# Nanobody design against a Bacillota transglycosylase

The target is a transglycosylase from Bacillota, or possibly one domain of it. The site combines a helical face of charged and hydrophobic side chains with neighbouring strands and loops.

Target sequence: MKNTYCDKCKKGFIVEVKSEQLEGNIERVYFTCPHCGEDYTSYYTNVLVQIKQRKVRELAEKFEKERNPLKAEKIFKQYQKAKKTVGEEMEKLRKRIQASTN

Starting nanobody: QVQLQESGGGLVQAGGSLRLSCTTSGLTLILYELSWFRQAPGEEREFVGAINWIDGSTDYADSVKGRFTISRDNAKNTFYLQMNSLKTEDTAVYYCAALDLLLNRNRVLYDYWGQGTQVTVSS

This is the structural model for those sequences.
Amino acid sequence: MKNTYCDKCKKGFIVEVKSEQLEGNIERVYFTCPHCGEDYTSYYTNVLVQIKQRKVRELAEKFEKERNPLKAEKIFKQYQKAKKTVGEEMEKLRKRIQASTN
Amino acid sequence: QVQLQESGGGLVQAGGSLRLSCTTSGLTLILYELSWFRQAPGEEREFVGAINWIDGSTDYADSVKGRFTISRDNAKNTFYLQMNSLKTEDTAVYYCAALDLLLNRNRVLYDYWGQGTQVTVSS
């Protein structure tokens, strides 16, 4: 159960997360204010992004468990690089959708 | 399997101090933004502040800046809300929450919530 406020009408509500499939196997995860109908995109995703996110989660887990400082530093650098790649891929999806709707 | 549990709530006089704790289990914390929210009776839930687990950087709502401080203890998987100079308008149920930084790009869809702890500030 998630509570939030609508930026447009300033009324609170419990978020109901929805998803829809877009062209190119892209999924839009979103929610709608039940009071005014304002639509909010939370994020865009696809299978490639999800695969890369799984790698980031695995590296984060390895980092937290590693007790050797030198090995931990190497894992953290791999984590940072993988996280940056996820951000870049998600930004590509957002830009593709913006281009197709404009 | 994932749990967030608040503790440390209670009754305190205005001008006093209180420290809340949120103990987490089942989370790989560097993947999450950890936050405090509060909800007064008859009002909507309000953001109080957040901490980035990696670098310890914090962010606060204007209504609590200078009075509230968020900190963490990596060894205990716990983060804290130190509340100073308390006012009667700080009376609320306080919740801790975790936001998945890889999925959710806004502070609306927190993935995990604690059960809440009551803070009551008397005049």
């Amino acid at each position: 159960m998630k509570n939030t406020y609508c930026d447009k009408c300033k009324k609170g509500f419990i978020v109901e997360v929805k998803s829809e499939q877009l062209e190119g196997n892209i999924e839009r995860v979103y929610f709608t204010c039940p009071h005014c109908g304002e639509d909010y995109t939370s994020y865009y995703t696809n299978v490639l992004v999800q695969i890369k996110q799984r790698k980031v989660r695995e590296l984060a887990e390895k980092f937290e468990k590693e007790r050797n400082p030198l090995k931990a530093e190497k894992i953290f650098k791999q984590y940072q690089k993988a996280k940056k790649t996820v951000g870049e891929e998600m930004e590509k999806l957002r830009k593709r959708i913006q281009a197709s709707t404009n | 399997q994932v749990q967030l549990q608040e503790s440390g709530g209670g009754l305190v006089q205005a001008g006093g101090s209180l420290r809340l704790s949120c103990t987490t289990s089942g989370l790989t914390l560097i993947l999450y933004e950890l936050s405090w929210f509060r909800q007064a009776p008859g009002e909507e839930r309000e953001f109080v502040g957040a901490i980035n687990w990696i670098d310890g950087s914090t962010d606060y709502a204007d209504s609590v800046k200078g009075r509230f401080t968020i900190s963490r203890d990596n060894a205990k998987n716990t983060f804290y809300l130190q509340m100073n100079s308390l006012k009667t308008e700080d009376t609320a149920v306080y919740y801790c929450a975790a936001l998945d930084l890889l999925l959710n790009r806004n502070r609306v869809l927190y993935d995990y919530w604690g059960q809440g702890t009551q803070v009551t500030v008397s005049s």

Numbering runs sequentially along each chain, without an antibody scheme. All structures and outcomes here are computed predictions, and no binding has been measured.

At the start, the binder's CDR1 lies against the helices around target Ala60. In CDR3, Asp100 pairs with target Arg57, Leu102 packs beside it, and Val108 and Leu109 reach target Phe31. Each step is compared with the parent sequence, the best design so far.

1. Leu101 to Thr comes out ahead in the prediction and is carried forward. The CDR3 leucine has no stable partner, whereas threonine hydrogen-bonds to target Lys83, so a small polar side chain probably suits this charged neighbour better. Binder Leu31 also gains contact with target Tyr79.

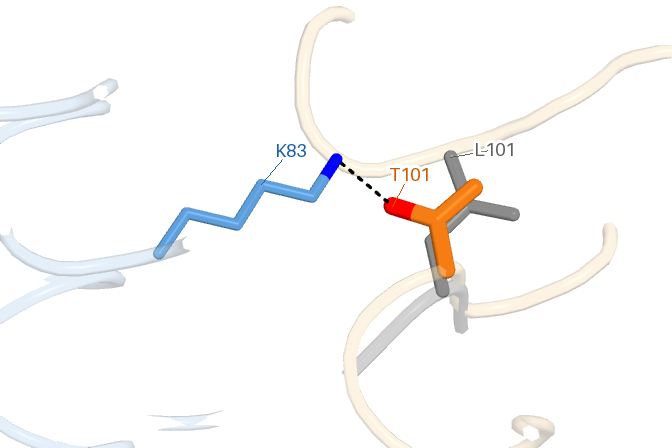
Leu101 to Thr, with the old side chain in gray, the new one in orange and target Lys83 in blue. In every panel, a dashed line is a polar contact in that particular model; a bond that most other predictions lack is treated as absent in the text.

2. Arg105 to Ser leaves the prediction about level and is not kept. The CDR3 arginine only grazes target Gly87 and serine finds no lasting partner, so there seems little to lose or gain.

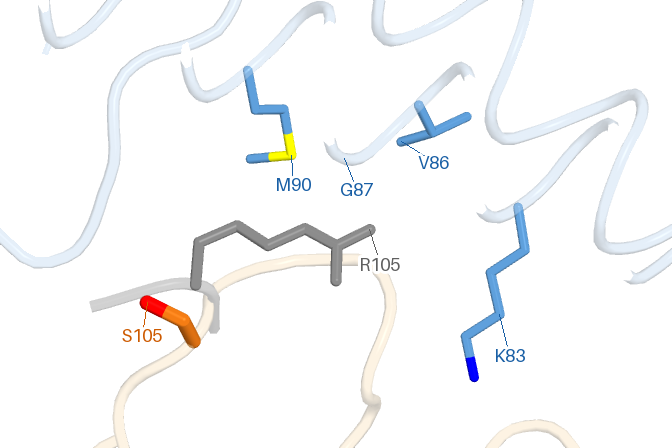
Arg105 to Ser, with target Lys83, Val86, Gly87 and Met90.

3. Leu103 to Val with Arg107 to Tyr, both in CDR3, performs much like the parent sequence in silico, and neither is retained. Valine still rests on target Tyr43. Tyrosine meets target Phe31, Tyr40 and Thr41 where arginine was unengaged, and binder Asn106 gains hydrogen bonds to the target backbone. The added contacts bring no evident benefit.

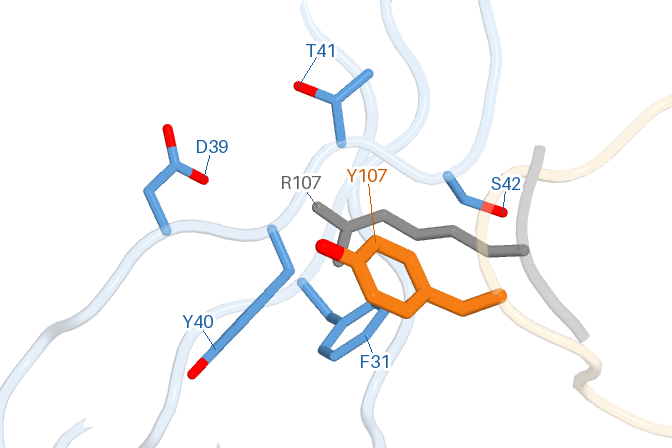
Arg107 to Tyr, with target Phe31, Tyr40 and Thr41.

4. Leu109 to His also makes little difference to the prediction, so leucine stays. This CDR3 side chain trades target Lys2 and Val15 for Phe31 and Tyr40, apparently an even exchange.

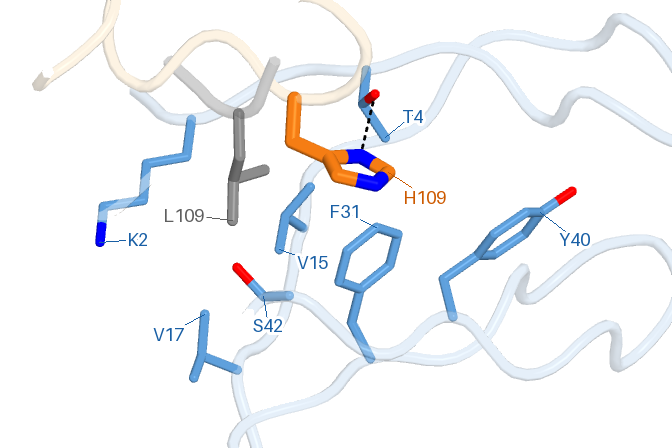
Leu109 to His, with target Lys2, Val15, Phe31 and Tyr40.

5. Thr28 to Ser underperforms severely in silico and is discarded. The CDR1 threonine sits against target Ala60, Glu61 and Glu64, while the serine variant cannot be placed with confidence. Serine keeps the hydroxyl but lacks the methyl, which suggests that threonine's branched shape matters for packing or loop conformation.

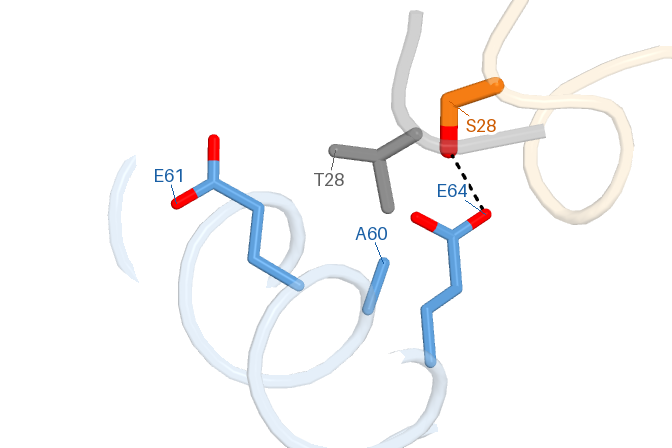
Thr28 to Ser, with target Ala60, Glu61 and Glu64.

6. Leu103 to Trp with Tyr110 to Thr comes out far behind in the prediction and is dropped. In the parent CDR3, Leu103 leans on target Tyr43 and Tyr110 brushes target Lys2; the variant has no reliable placement. Tryptophan may be too bulky, or Tyr110 may support the loop, but the effects cannot be separated.

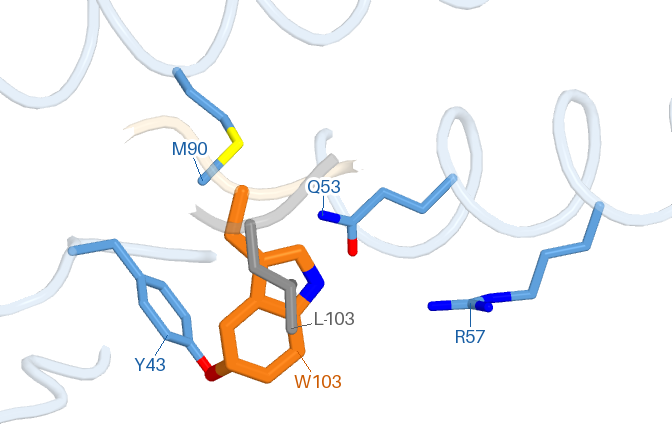
Leu103 to Trp, with target Tyr43, Gln53, Arg57 and Met90.

7. With Leu109 to Tyr, the modelled interaction gets stronger, giving a new parent sequence. Where leucine touches target Lys2 and Val15, tyrosine covers Val15, Val17 and Phe31 and hydrogen-bonds to Ser42. Its ring probably fills this hydrophobic patch better than leucine or the smaller, more polar histidine.

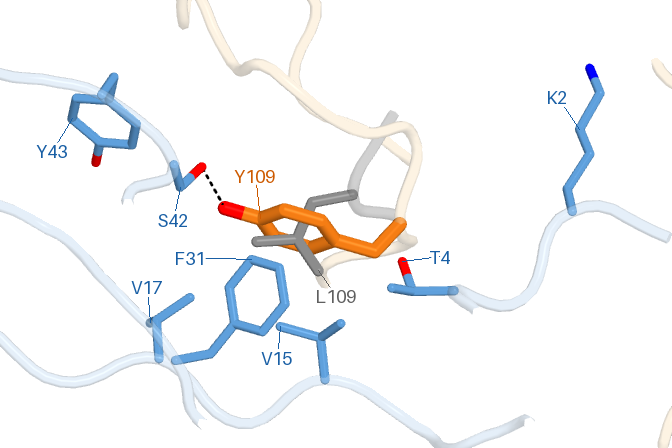
Leu109 to Tyr, with target Val15, Val17, Phe31 and Ser42.

8. Ile30 to Pro with Tyr109 to Val falls far behind in the prediction and is rejected. In CDR1, proline keeps the backbone hydrogen bond to target Tyr79 but loses isoleucine's packing against Ala60 and Tyr79, and binder Leu29 loses its bond to target Glu64. Valine gives up target Val17 and Ser42. Either substitution could be responsible.

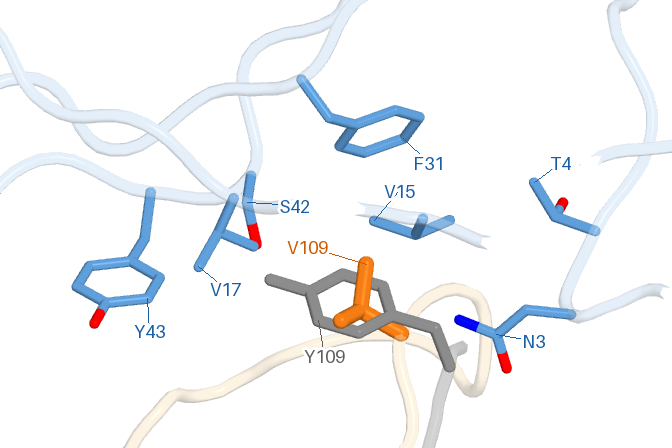
Tyr109 to Val, with target Val15, Val17, Phe31 and Ser42.

9. Leu102 to Ala weakens the modelled interaction, so leucine stays. This CDR3 leucine nestles among target Gln53, Val56, Arg57 and Val86. Alanine keeps Val56 and Arg57 and bonds to Gln53 through its backbone, but no longer reaches Val86, and binder Thr28 loses its packing. A methyl group seems too small for this space.

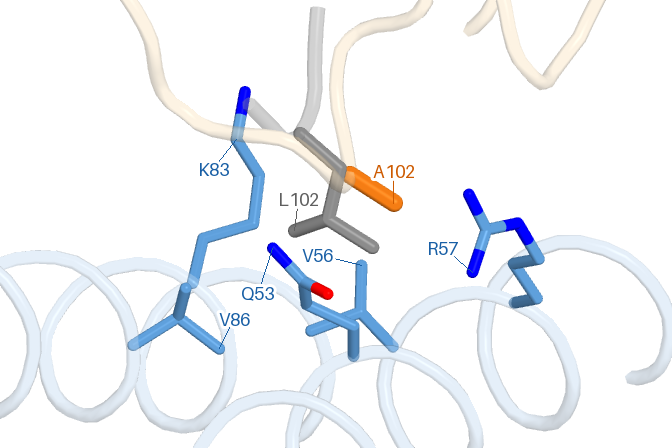
Leu102 to Ala, with target Gln53, Val56, Arg57 and Val86.

10. Arg105 to Gln underperforms in silico and is set aside. Arginine now skims target Ser42 and Tyr43, and glutamine skims Gly87 and Met90. These marginal contacts do not explain the result, particularly as serine was tolerated earlier. The cost may be indirect, since binder Leu102 loses packing against target Gln53 and Val86.

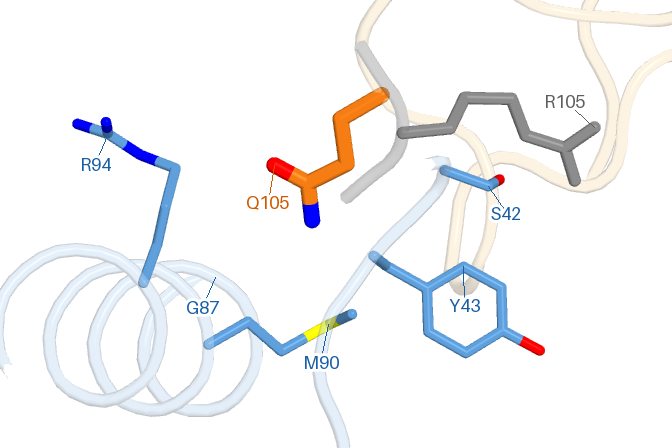
Arg105 to Gln, with target Ser42, Tyr43, Gly87 and Met90.

11. Thr28 to Arg makes the modelled interaction much weaker and is not kept. Arginine forms a salt bridge with target Glu61 in place of threonine's packing, but the binder shifts. Its Leu29 and Ile30 lose their backbone hydrogen bonds to target Glu64 and Tyr79. Taken with serine, this suggests a close requirement for threonine's size and shape.

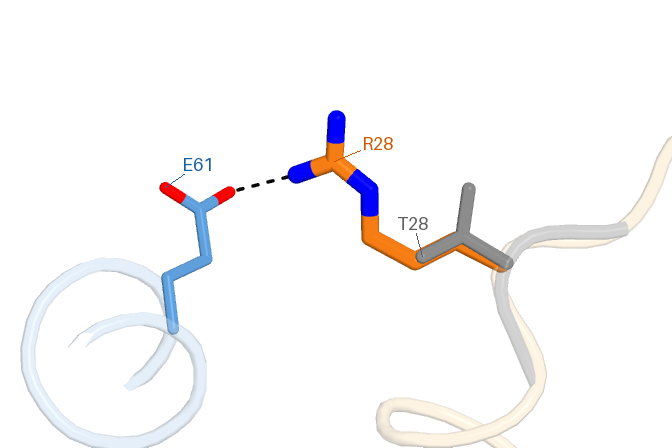
Thr28 to Arg, with target Glu61 and the parent overlaid on the variant's pose.

12. Ile54 to Asp with Val108 to Ser outperforms the parent sequence in silico, and both are carried forward. In CDR2, aspartate keeps isoleucine's contact with target Phe76 and adds a salt bridge to Lys83. In CDR3, where valine only grazes target Thr4, serine makes a backbone hydrogen bond to it and packs against Phe31. Either or both may supply the gain.

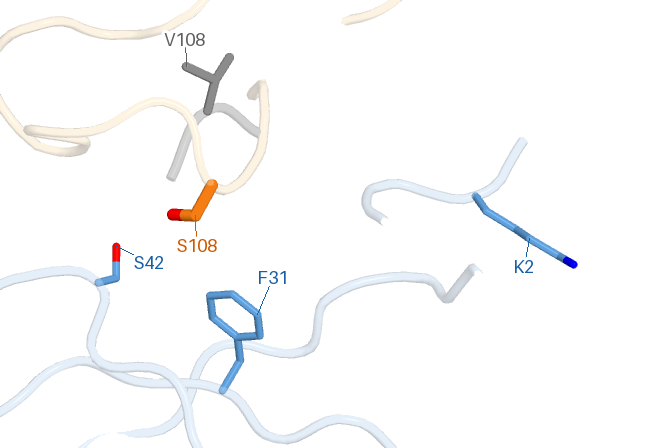
Val108 to Ser, with target Lys2, Phe31 and Ser42.

13. Asp100 to Arg comes out far behind in the prediction and is discarded. The CDR3 aspartate forms a salt bridge with target Arg57, whereas the variant finds no convincing binding position. Setting one positive charge against another is the likely cause.

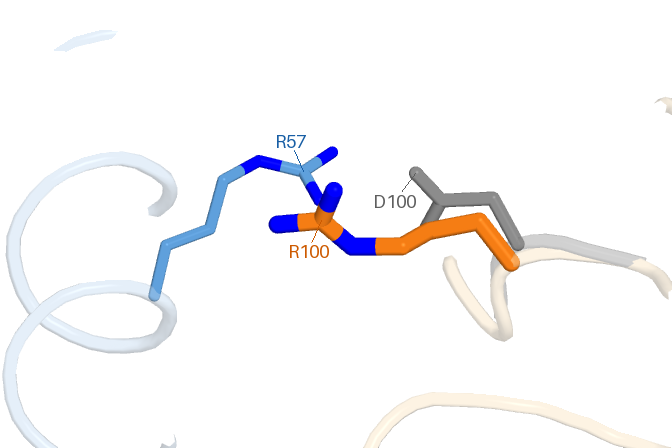
Asp100 to Arg, with target Arg57 and the variant overlaid on the parent's pose.

14. Asp100 to Gly also underperforms by a wide margin in silico, so aspartate stays. The salt bridge disappears, the binder moves, and its Leu31 comes away from target Arg57. Glycine introduces no repulsion, which argues that the bridge itself matters, although added loop flexibility may contribute.

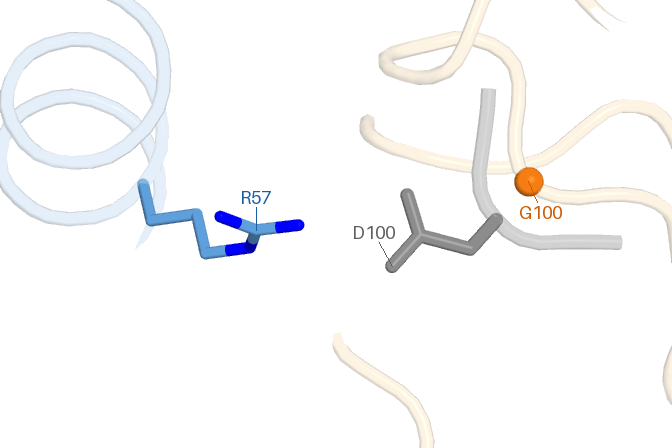
Asp100 to Gly, with target Arg57.

15. With Leu102 to Phe and Asn106 to Asp, both in CDR3, the modelled interaction gets much weaker and the pair is dropped. Phenylalanine still lies against target Gln53, Val56 and Arg57, but exchanges Val86 for Lys83 and loses the backbone hydrogen bond to Gln53. Binder residue 106 hardly meets the target in either form. The ring may fit poorly, though the new charge cannot be excluded as a cause.

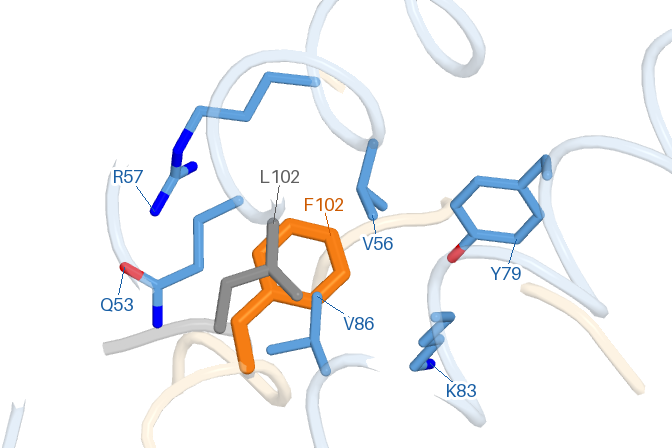
Leu102 to Phe, with target Gln53, Val56, Arg57, Lys83 and Val86.

16. Tyr109 to Ile comes out behind in the prediction, and tyrosine is retained. Isoleucine keeps target Phe31 and picks up Lys2 but loses Val15 and Val17. Like leucine, it appears to span this patch less well than tyrosine.

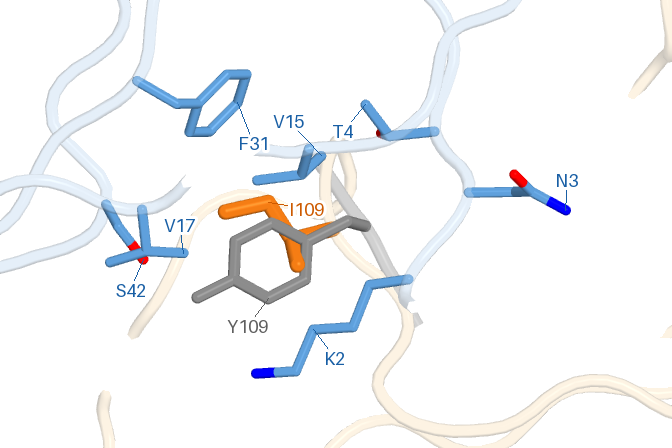
Tyr109 to Ile, with target Lys2, Val15, Val17 and Phe31.

17. Asp54 to Glu is roughly neutral in silico, leaving the parent sequence unchanged. Glutamate preserves the contact with target Phe76 and the salt bridge to Lys83, adding packing and a hydrogen bond to Tyr79. The shared negative charge seems to matter more than the extra reach.

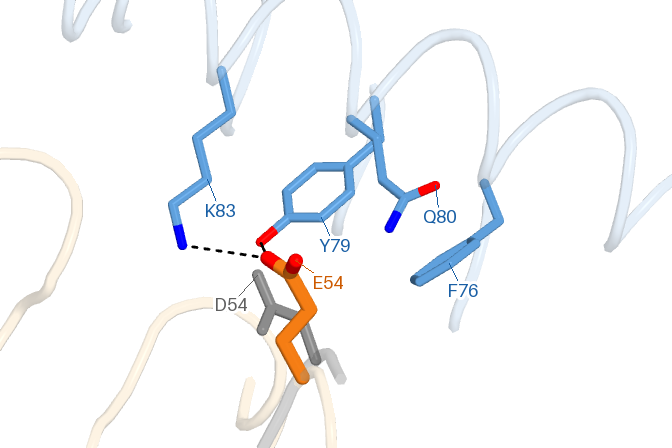
Asp54 to Glu, with target Phe76, Tyr79 and Lys83.

18. Asp54 to Phe underperforms in silico and is not adopted. The ring lies against target Phe76, Tyr79 and Gln80, but this packing apparently cannot make up for the lost salt bridge to Lys83.

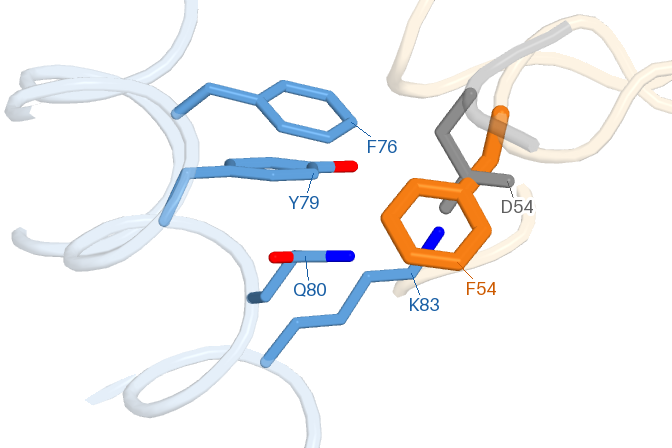
Asp54 to Phe, with target Phe76, Tyr79, Gln80 and Lys83.

The best design is the one from step 12, which comes out far ahead of the starting nanobody in the prediction and has a confidently modelled interface. It carries Ile54 to Asp, Leu101 to Thr, Val108 to Ser and Leu109 to Tyr.

Final nanobody: QVQLQESGGGLVQAGGSLRLSCTTSGLTLILYELSWFRQAPGEEREFVGAINWDDGSTDYADSVKGRFTISRDNAKNTFYLQMNSLKTEDTAVYYCAALDTLLNRNRSYYDYWGQGTQVTVSS

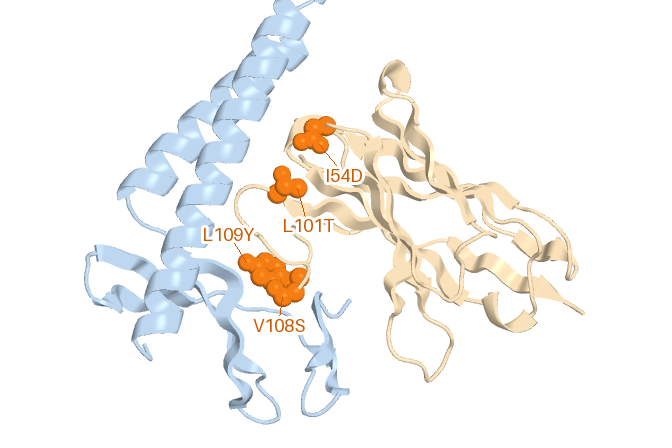
The final complex, with the target in pale blue, the binder in pale orange and the substituted side chains as orange spheres.

Against this target, the predictions favor polar partners for the basic residues of the helical face. Binder Asp100 pairs with target Arg57, while binder Thr101 and either acidic residue at position 54 engage target Lys83. They also favor closely fitted packing: binder Thr28 against target Ala60 and Glu61, binder Leu102 between target Val56 and Val86, and binder Tyr109 across target Val15, Val17 and Phe31. Binder Ile30 and Ser108 provide packing and backbone hydrogen bonds, although neither position is tested alone.

The changes to avoid, on this computed evidence, are removing or reversing the charge at binder position 100, replacing Thr28 with something smaller or much longer, shrinking Leu102, exchanging Tyr109 for an aliphatic residue, and trading the acid at 54 for an aromatic ring. Extra bulk at 102 or 103 is suspect, but appears only in paired substitutions. Additional contacts alone do not ensure a better prediction.